Biochemist: The target is an HMG box domain-containing protein from Myrmicinae: MITATWRLLSPINRKQFNPLNFFCTRKFASAQDFTILKSKQNVKKDSIPPKPKKPLNAFILYYNSIRDKLQKEYPHYKPTELSKIASEKWVQIDPTIKQNLQKQFHEQISIYKQKLMDYENSLTNEQKMEIKSLKKGHTLKQNEIKQKLMDLGKPKRPLSAFILFMQSKKNTKNPHESYKDWLNNITNEWKNMTMVNKSKYNAEASDLFKKYKIEMQKWEEEMIQAGHYNIIKSNVKHKLETDK

The starting minibinder is: MDIEDFFELIENLSEDEIADLLLDIIDLGKENAEELGKKFPKDAAEILSMYADMVDSAFEVHKDEIDDEEVKEEIKDKVDEFVDEVEEFKKNN

Computed backbone of the complex, before any changes:
């Protein structure tokens, strides 16, 4: 029900609980499924040609062009701090340079669409059926694992500080205001908020995350005691490696 | 919201939190395409394009920080699929 603040931007209806879109359990179960499916795909992948690569968007092209310079200028910054600096520079960049990179991306995306069509047309009917079967089997298995974890009561990852703030503003949207304008106004309010006022949302998010960690550890112990080892296998393995 | 705003949101997130956020945005985008796209296809297309640019950018910038190669590959596949679905949605609307 309440999973991410982005759902607060849309009217609630029965379609919002589409099981194919449900996400939060995939990290641990998906790793196990990926191992099994990747082994099958590796065997089948030798007989199926690789898909064309998706082109990089204009921001990624820009980021790649300055990443080494940023790392030299800020050698002790973590990657998320570097990418934030890059995004700040991007919005202030010479409009001619930005437009050129956007033009390059648009040209490459048109070429990619044609390459993807040619790739799909180059596949035999047997290869197309094999790809569909593998994808369908993967999707069904992912949905089964997701539903099983929900039924077993796996704790949900808590909301971030900004999402908690946006939640506090959900009833402030004017019916005549577009979602884009409302979102921009809320984002600007957050940007202009003092660190003192932000700190209550940061503290709430921190407290929720601490509770989540405790609930997650308890749940993992319950799953081990109930014999559900394969669901938490990668997480248990990681804990054993850390203890060494 | 623009890309600067998005990267400010993720600045203090761990690699696990970034990965979870990307998948949440993809799932929300698919729900928005189903719900909002029936009544307001142009607004839906604009929002979906914003989501696709954001998740594509954040994944490409931060993918090397994802320790588990199999999780990284799943996220990559879902991001690529979402970008393609958004382009198809824009083409049809």
């Amino acid at each position: 029900m309440i999973t991410a603040t982005w759902r607060l931007l849309s009217p609630i209806n029965r379609k919002q609980f589409n099981p194919l879109n449900f996400f939060c359990t995939r990290k641990f179960a998906s790793a196990q499924d990926f191992t099994i499916l990747k082994s099958k795909q590796n065997v089948k992948k030798d007989s199926i040609p690789p898909k064309p690569k998706k082109p990089l968007n204009a921001f990624i092209l820009y980021y790649n062009s300055i990443r080494d310079k940023l790392q030299k200028e800020y050698p002790h910054y973590k990657p998320t701090e570097l990418s934030k600096i890059a995004s700040e520079k991007w919005v202030q960049i010479d409009p001619t340079i930005k437009q050129n990179l956007q033009k390059q991306f648009h040209e490459q995306i048109s070429i990619y669409k044609q390459k993807l069509m040619d790739y799909e047309n180059s596949l035999t009917n047997e290869q197309k059926m094999e790809i569909k079967s593998l994808k369908k089997g993967h999707t069904l298995k992912q949905n089964e694992i997701k539903q099983k974890l929900m039924d077993l009561g796996k704790p949900k990852r808590p909301l971030s500080a900004f999402i908690l703030f946006m939640q506090s503003k959900k009833n402030t949207k004017n019916p005549h205001e577009s979602y884009k304008d409302w979102l921009n106004n809320i984002t600007n309010e957050w940007k202009n908020m003092t660190m003192v006022n932000k700190s209550k949302y940061n503290a709430e998010a921190s407290d929720l995350f601490k509770k989540y960690k405790i609930e997650m550890q308890k749940w993992e112990e319950e799953m081990i005691q109930a014999g559900h080892y394969n669901i938490i296998k990668s997480n248990v393995k990681h804990k054993l490696e850390t203890d060494k | 919201m623009d890309i600067e705003d998005f990267f400010e949101l993720i600045e203090n997130l761990s690699e696990d939190e970034i990965a979870d956020l990307l998948l949440d945005i993809i799932d929300l985008g698919k729900e928005n395409a189903e719900e909002l796209g029936k009544k307001f296809p142009k607004d839906a297309a604009e929002i979906l394009s914003m989501y696709a640019d954001m998740v594509d950018s954040a994944f490409e910038v931060h993918k090397d920080e994802i320790d588990d190669e199999e999780v990284k590959e799943e996220i990559k596949d879902k991001v690529d699929e979402f970008v393609d679905e958004v382009e198809e949605f824009k083409k049809n609307n």

Structural biologist: All structures and outcomes here come from comparing computed models, and none is measured.

Biochemist: The first trial changes the binder's glutamate 11 to tryptophan and aspartate 27 to lysine. What happens?

Structural biologist: The pair is predicted to destabilize the complex greatly, leaving no reliable pose. In the parent, the best design so far, Glu11 on helix 1 forms a salt bridge with the target's Lys84 and a backbone hydrogen bond to Thr80. Asp27 has no steady partner. Losing the bridge may matter, but the edits cannot be separated.

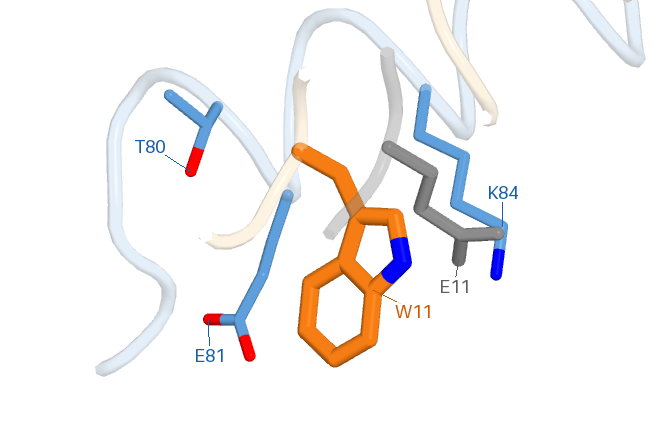
Glutamate 11 to tryptophan beside target Thr80, Glu81 and Lys84, with the old side chain gray, the new one orange and target residues blue. These views use one predicted model apiece and draw its polar contacts as dashes; only those that persist from model to model count as bonds in the text.

Biochemist: What about leucine 28 to glutamate, in helix 2?

Structural biologist: Predicted binding is essentially unchanged. Leu28 lies against the target's Trp6 and Arg7, and glutamate keeps only Trp6 as the pose shifts. That hydrophobic contact seems to contribute little, so the parent stays.

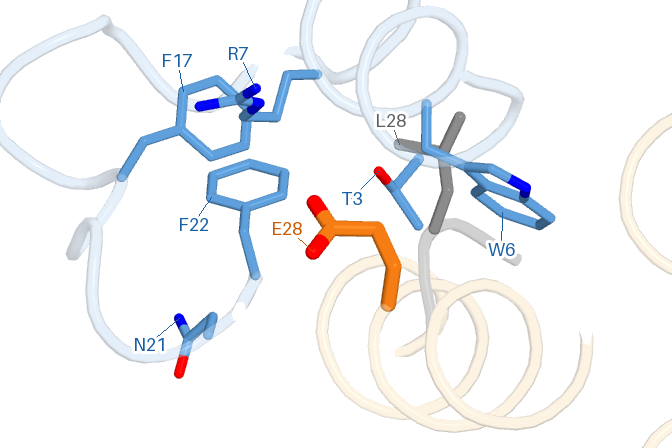
Leucine 28 to glutamate near target Trp6 and Arg7.

Biochemist: And isoleucine 3 to alanine with aspartate 56 to leucine?

Structural biologist: Together they are predicted to weaken binding. Ile3 rests on the target's Phe59, which the smaller alanine hardly reaches. On helix 3, position 56 trades a salt bridge with the target's Lys54 for contact with its Leu56. The binder adopts a different pose, and either loss could be responsible.

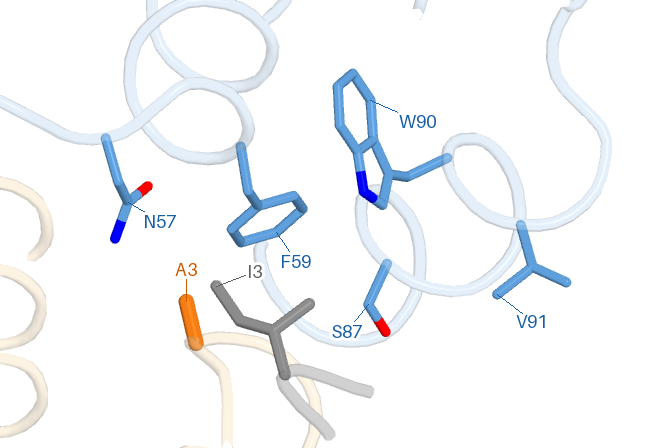
Isoleucine 3 to alanine near target Asn57 and Phe59.

Biochemist: How does phenylalanine 7 to tyrosine fare?

Structural biologist: It is predicted to be very harmful, and the binder has no dependable placement. Phe7 on helix 1 sits against the target's Phe59, Ser83 and Ser87. Tyrosine adds only a hydroxyl, so I infer that the site lacks room for it or cannot satisfy a buried polar group.

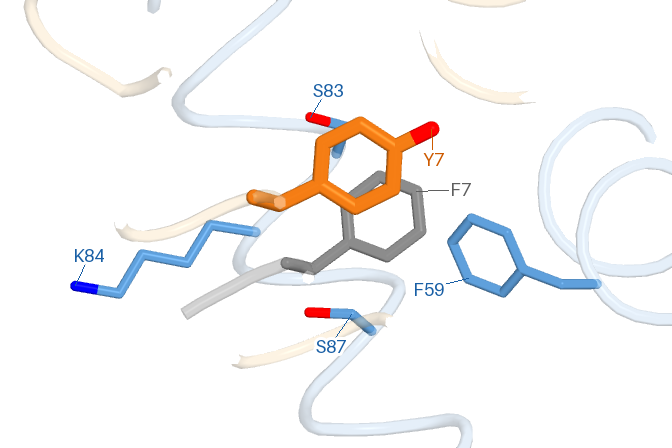
Phenylalanine 7 to tyrosine among target Phe59, Ser83, Lys84 and Ser87.

Biochemist: Next, serine 57 to methionine and aspartate 80 to glutamate?

Structural biologist: Predicted binding is reduced. Ser57 on helix 3 hydrogen-bonds to the target's Asn57 and touches Phe59. Methionine reaches Ile60 as well but gives up the hydrogen bond. On helix 4, Glu80 loses the salt bridge that Asp80 makes with the target's Lys54, despite having the same charge. The added packing apparently fails to compensate.

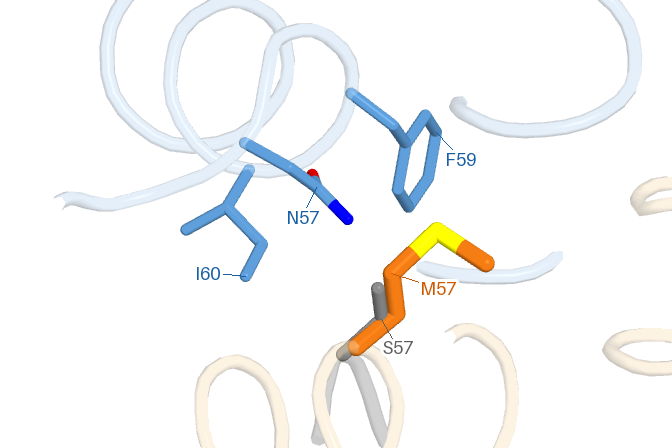
Serine 57 to methionine near target Asn57, Phe59 and Ile60, with the old binder laid onto the new pose.

Biochemist: What does valine 61 to aspartate do?

Structural biologist: It is predicted to destabilize the complex severely, with no convincing pose left. Val61 on helix 3 leans on the target's Tyr63. A carboxylate there probably has to shed water without gaining a positive partner.

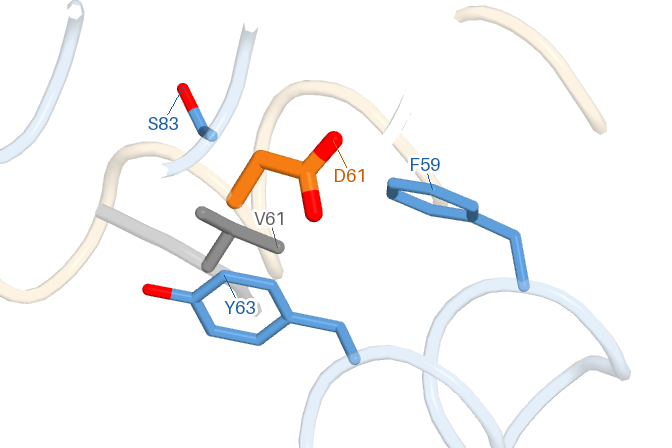
Valine 61 to aspartate, laid onto the parent's pose, near target Phe59, Tyr63 and Ser83.

Biochemist: And leucine 23 to histidine with lysine 30 to arginine?

Structural biologist: This trial is predicted to be harmful. Neither helix 2 position has a steady target contact before or after. The pose shifts and helix 4 loses its contacts with the target's Phe34 and Thr35, but that also happens in the harmless Leu28 trial, so the contacts don't explain the result.

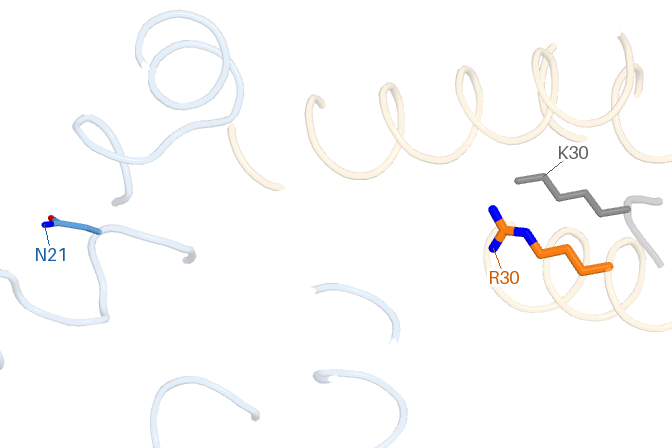
Lysine 30 to arginine near target Asn21.

Biochemist: What about glutamate 4 to lysine and glutamate 85 to lysine?

Structural biologist: These are predicted to strengthen binding, and both carry forward into a new parent. Glu4 lies against the target's Ser87, Glu88 and Val91, putting like charges together. Lysine keeps that packing and removes its repulsion with Glu88, although the binder's Glu8 now comes near that residue. Position 85 has no steady contact either way. Charge relief at position 4 is a plausible cause, but no trial isolates it.

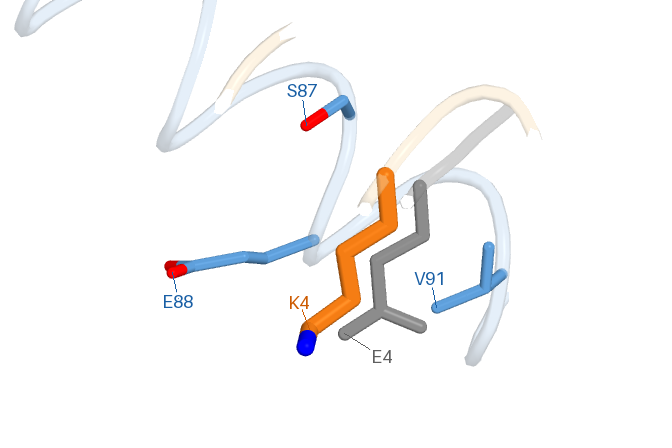
Glutamate 4 to lysine beside target Ser87, Glu88 and Val91.

Biochemist: From that parent, aspartate 67 to methionine and aspartate 77 to histidine?

Structural biologist: Predicted binding stays about level, and neither edit is kept. Loop residue 67 loses a faint contact with the target's Asn235, while His77 on helix 4 settles against its His138, which aspartate only grazes. The binder's Asp56 also loses its bridge to Lys54. These changes may be minor, or may cancel.

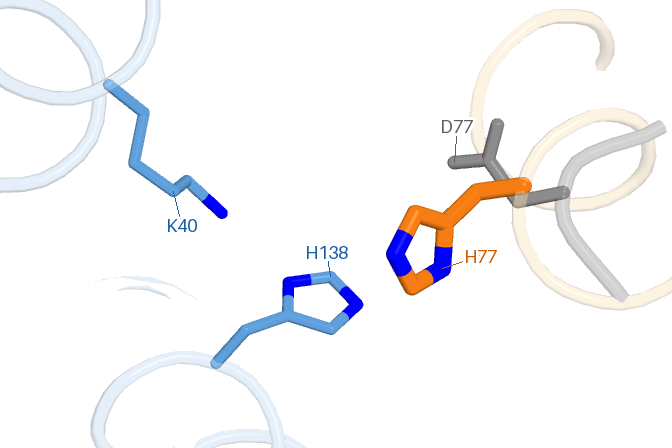
Aspartate 77 to histidine near target Lys40 and His138.

Biochemist: And glutamate 8 to aspartate with leucine 9 to lysine?

Structural biologist: They are predicted to weaken binding drastically, and no trustworthy pose emerges. In the parent, Glu8 touches the target's Lys84 and Leu9 packs against its Phe162. Aspartate shortens the reach, while lysine puts a charge against an aromatic surface. Either could be the cause.

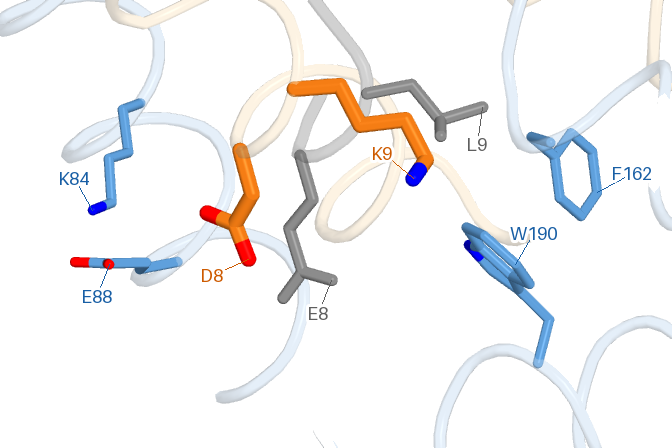
Glutamate 8 to aspartate and leucine 9 to lysine near target Lys84, Glu88, Phe162 and Trp190.

Biochemist: How about serine 57 to isoleucine and glutamate 73 to serine?

Structural biologist: The combination is predicted to destabilize the complex. Like methionine, isoleucine gains contact with the target's Ile60 and loses the hydrogen bond to its Asn57. Position 73 has no steady partner in either form. The repeated pattern suggests that serine's hydroxyl or small size matters, though both trials include another edit.

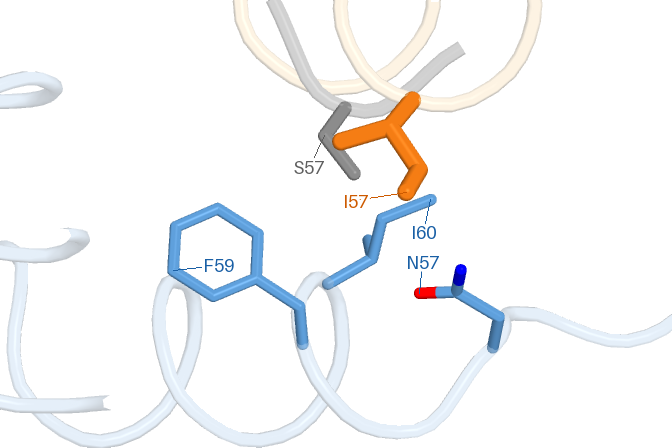
Serine 57 to isoleucine near target Asn57, Phe59 and Ile60.

Biochemist: What does aspartate 43 to asparagine do?

Structural biologist: It is predicted to be harmful. Asp43 on helix 3 only brushes the target's Ser178, and asparagine has no steady contact. The pose shifts and even gains packing elsewhere, so the contacts offer no clear explanation.

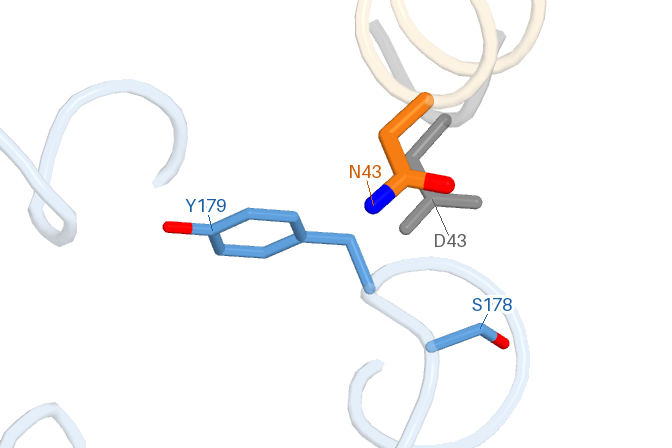
Aspartate 43 to asparagine near target Ser178 and Tyr179.

Biochemist: And aspartate 20 to asparagine?

Structural biologist: Predicted binding is greatly improved, and this becomes the parent. Asp20 on helix 2 forms a salt bridge with the target's Arg157. Asn20 instead hydrogen-bonds to Arg157 and the backbone of Pro158, and packs against Phe209. An amide can donate hydrogen bonds as well as accept them, which probably suits this loop's exposed backbone. As the pose shifts, the binder's Asp24 bonds to the backbone of Ser160, and its Leu9 moves from Phe162 to Trp190.

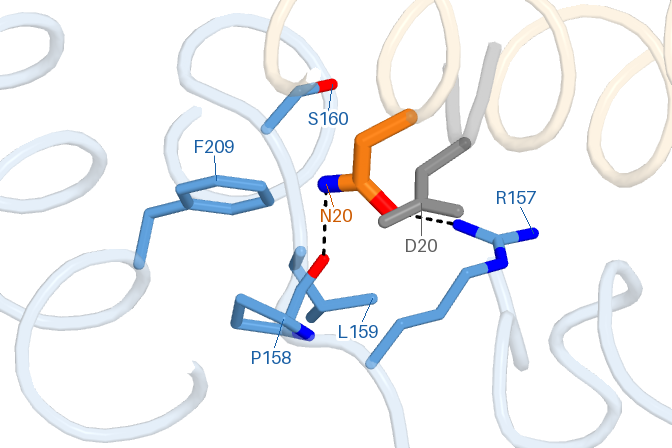
Aspartate 20 to asparagine beside target Arg157, Pro158, Ser160 and Phe209.

Biochemist: What about isoleucine 3 to proline with glutamate 74 to glycine?

Structural biologist: A large reduction in binding is predicted, with no credible pose. Ile3 again gives up its contact with the target's Phe59, while Glu74 has no steady partner in the parent. Proline and glycine can both disturb helices, so the binder's own fold may also suffer.

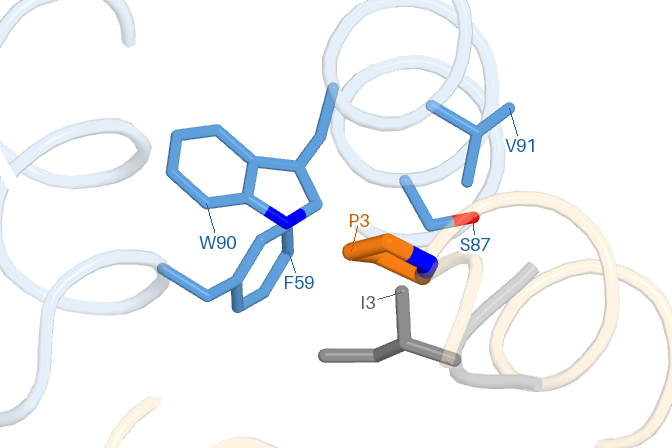
Isoleucine 3 to proline, laid onto the parent's pose, near target Phe59, Ser87, Trp90 and Val91.

Biochemist: And histidine 62 to leucine?

Structural biologist: That is predicted to weaken binding sharply. His62 on helix 3 nestles against the target's Pro79 and Thr80 and hydrogen-bonds to Ser83. Leucine cannot make that bond and scarcely meets the other two, suggesting that both the ring's shape and its polarity count.

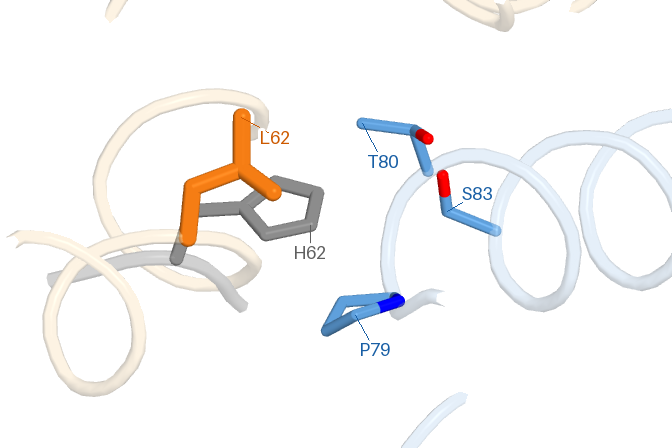
Histidine 62 to leucine near target Pro79, Thr80 and Ser83.

Biochemist: Which design is best overall?

Structural biologist: The one carrying glutamate 4 to lysine, glutamate 85 to lysine and aspartate 20 to asparagine, which is predicted to bind far better than the start: MDIKDFFELIENLSEDEIANLLLDIIDLGKENAEELGKKFPKDAAEILSMYADMVDSAFEVHKDEIDDEEVKEEIKDKVDEFVDKVEEFKKNN

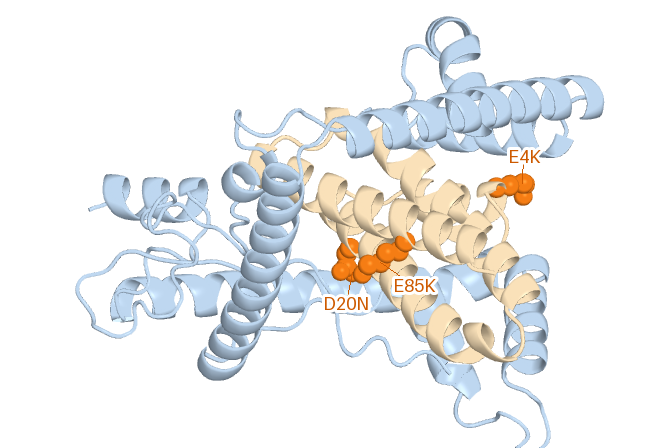
The final complex, with the target pale blue, the binder pale orange and the changed side chains as orange spheres.

Biochemist: What does this target want from a binder?

Structural biologist: Around the target's Phe59, Tyr63 and Ser83, the predictions favor the binder's nonpolar Phe7 and Val61 alongside the hydrogen-bonding His62. At the Arg157 loop, they favor a neutral amide at binder position 20. Paired edits give weaker support to hydrophobic Ile3 and Leu9, a small polar Ser57, an acidic Glu11 facing the target's Lys84, and Lys4 beside its Glu88.

They disfavor a hydroxyl on the ring at binder position 7, an acid at 61, leucine at 62 and probably hydrophobic bulk at 57. Even similar side chains need care, since the same aspartate to asparagine edit is predicted to be helpful at 20 and harmful at 43.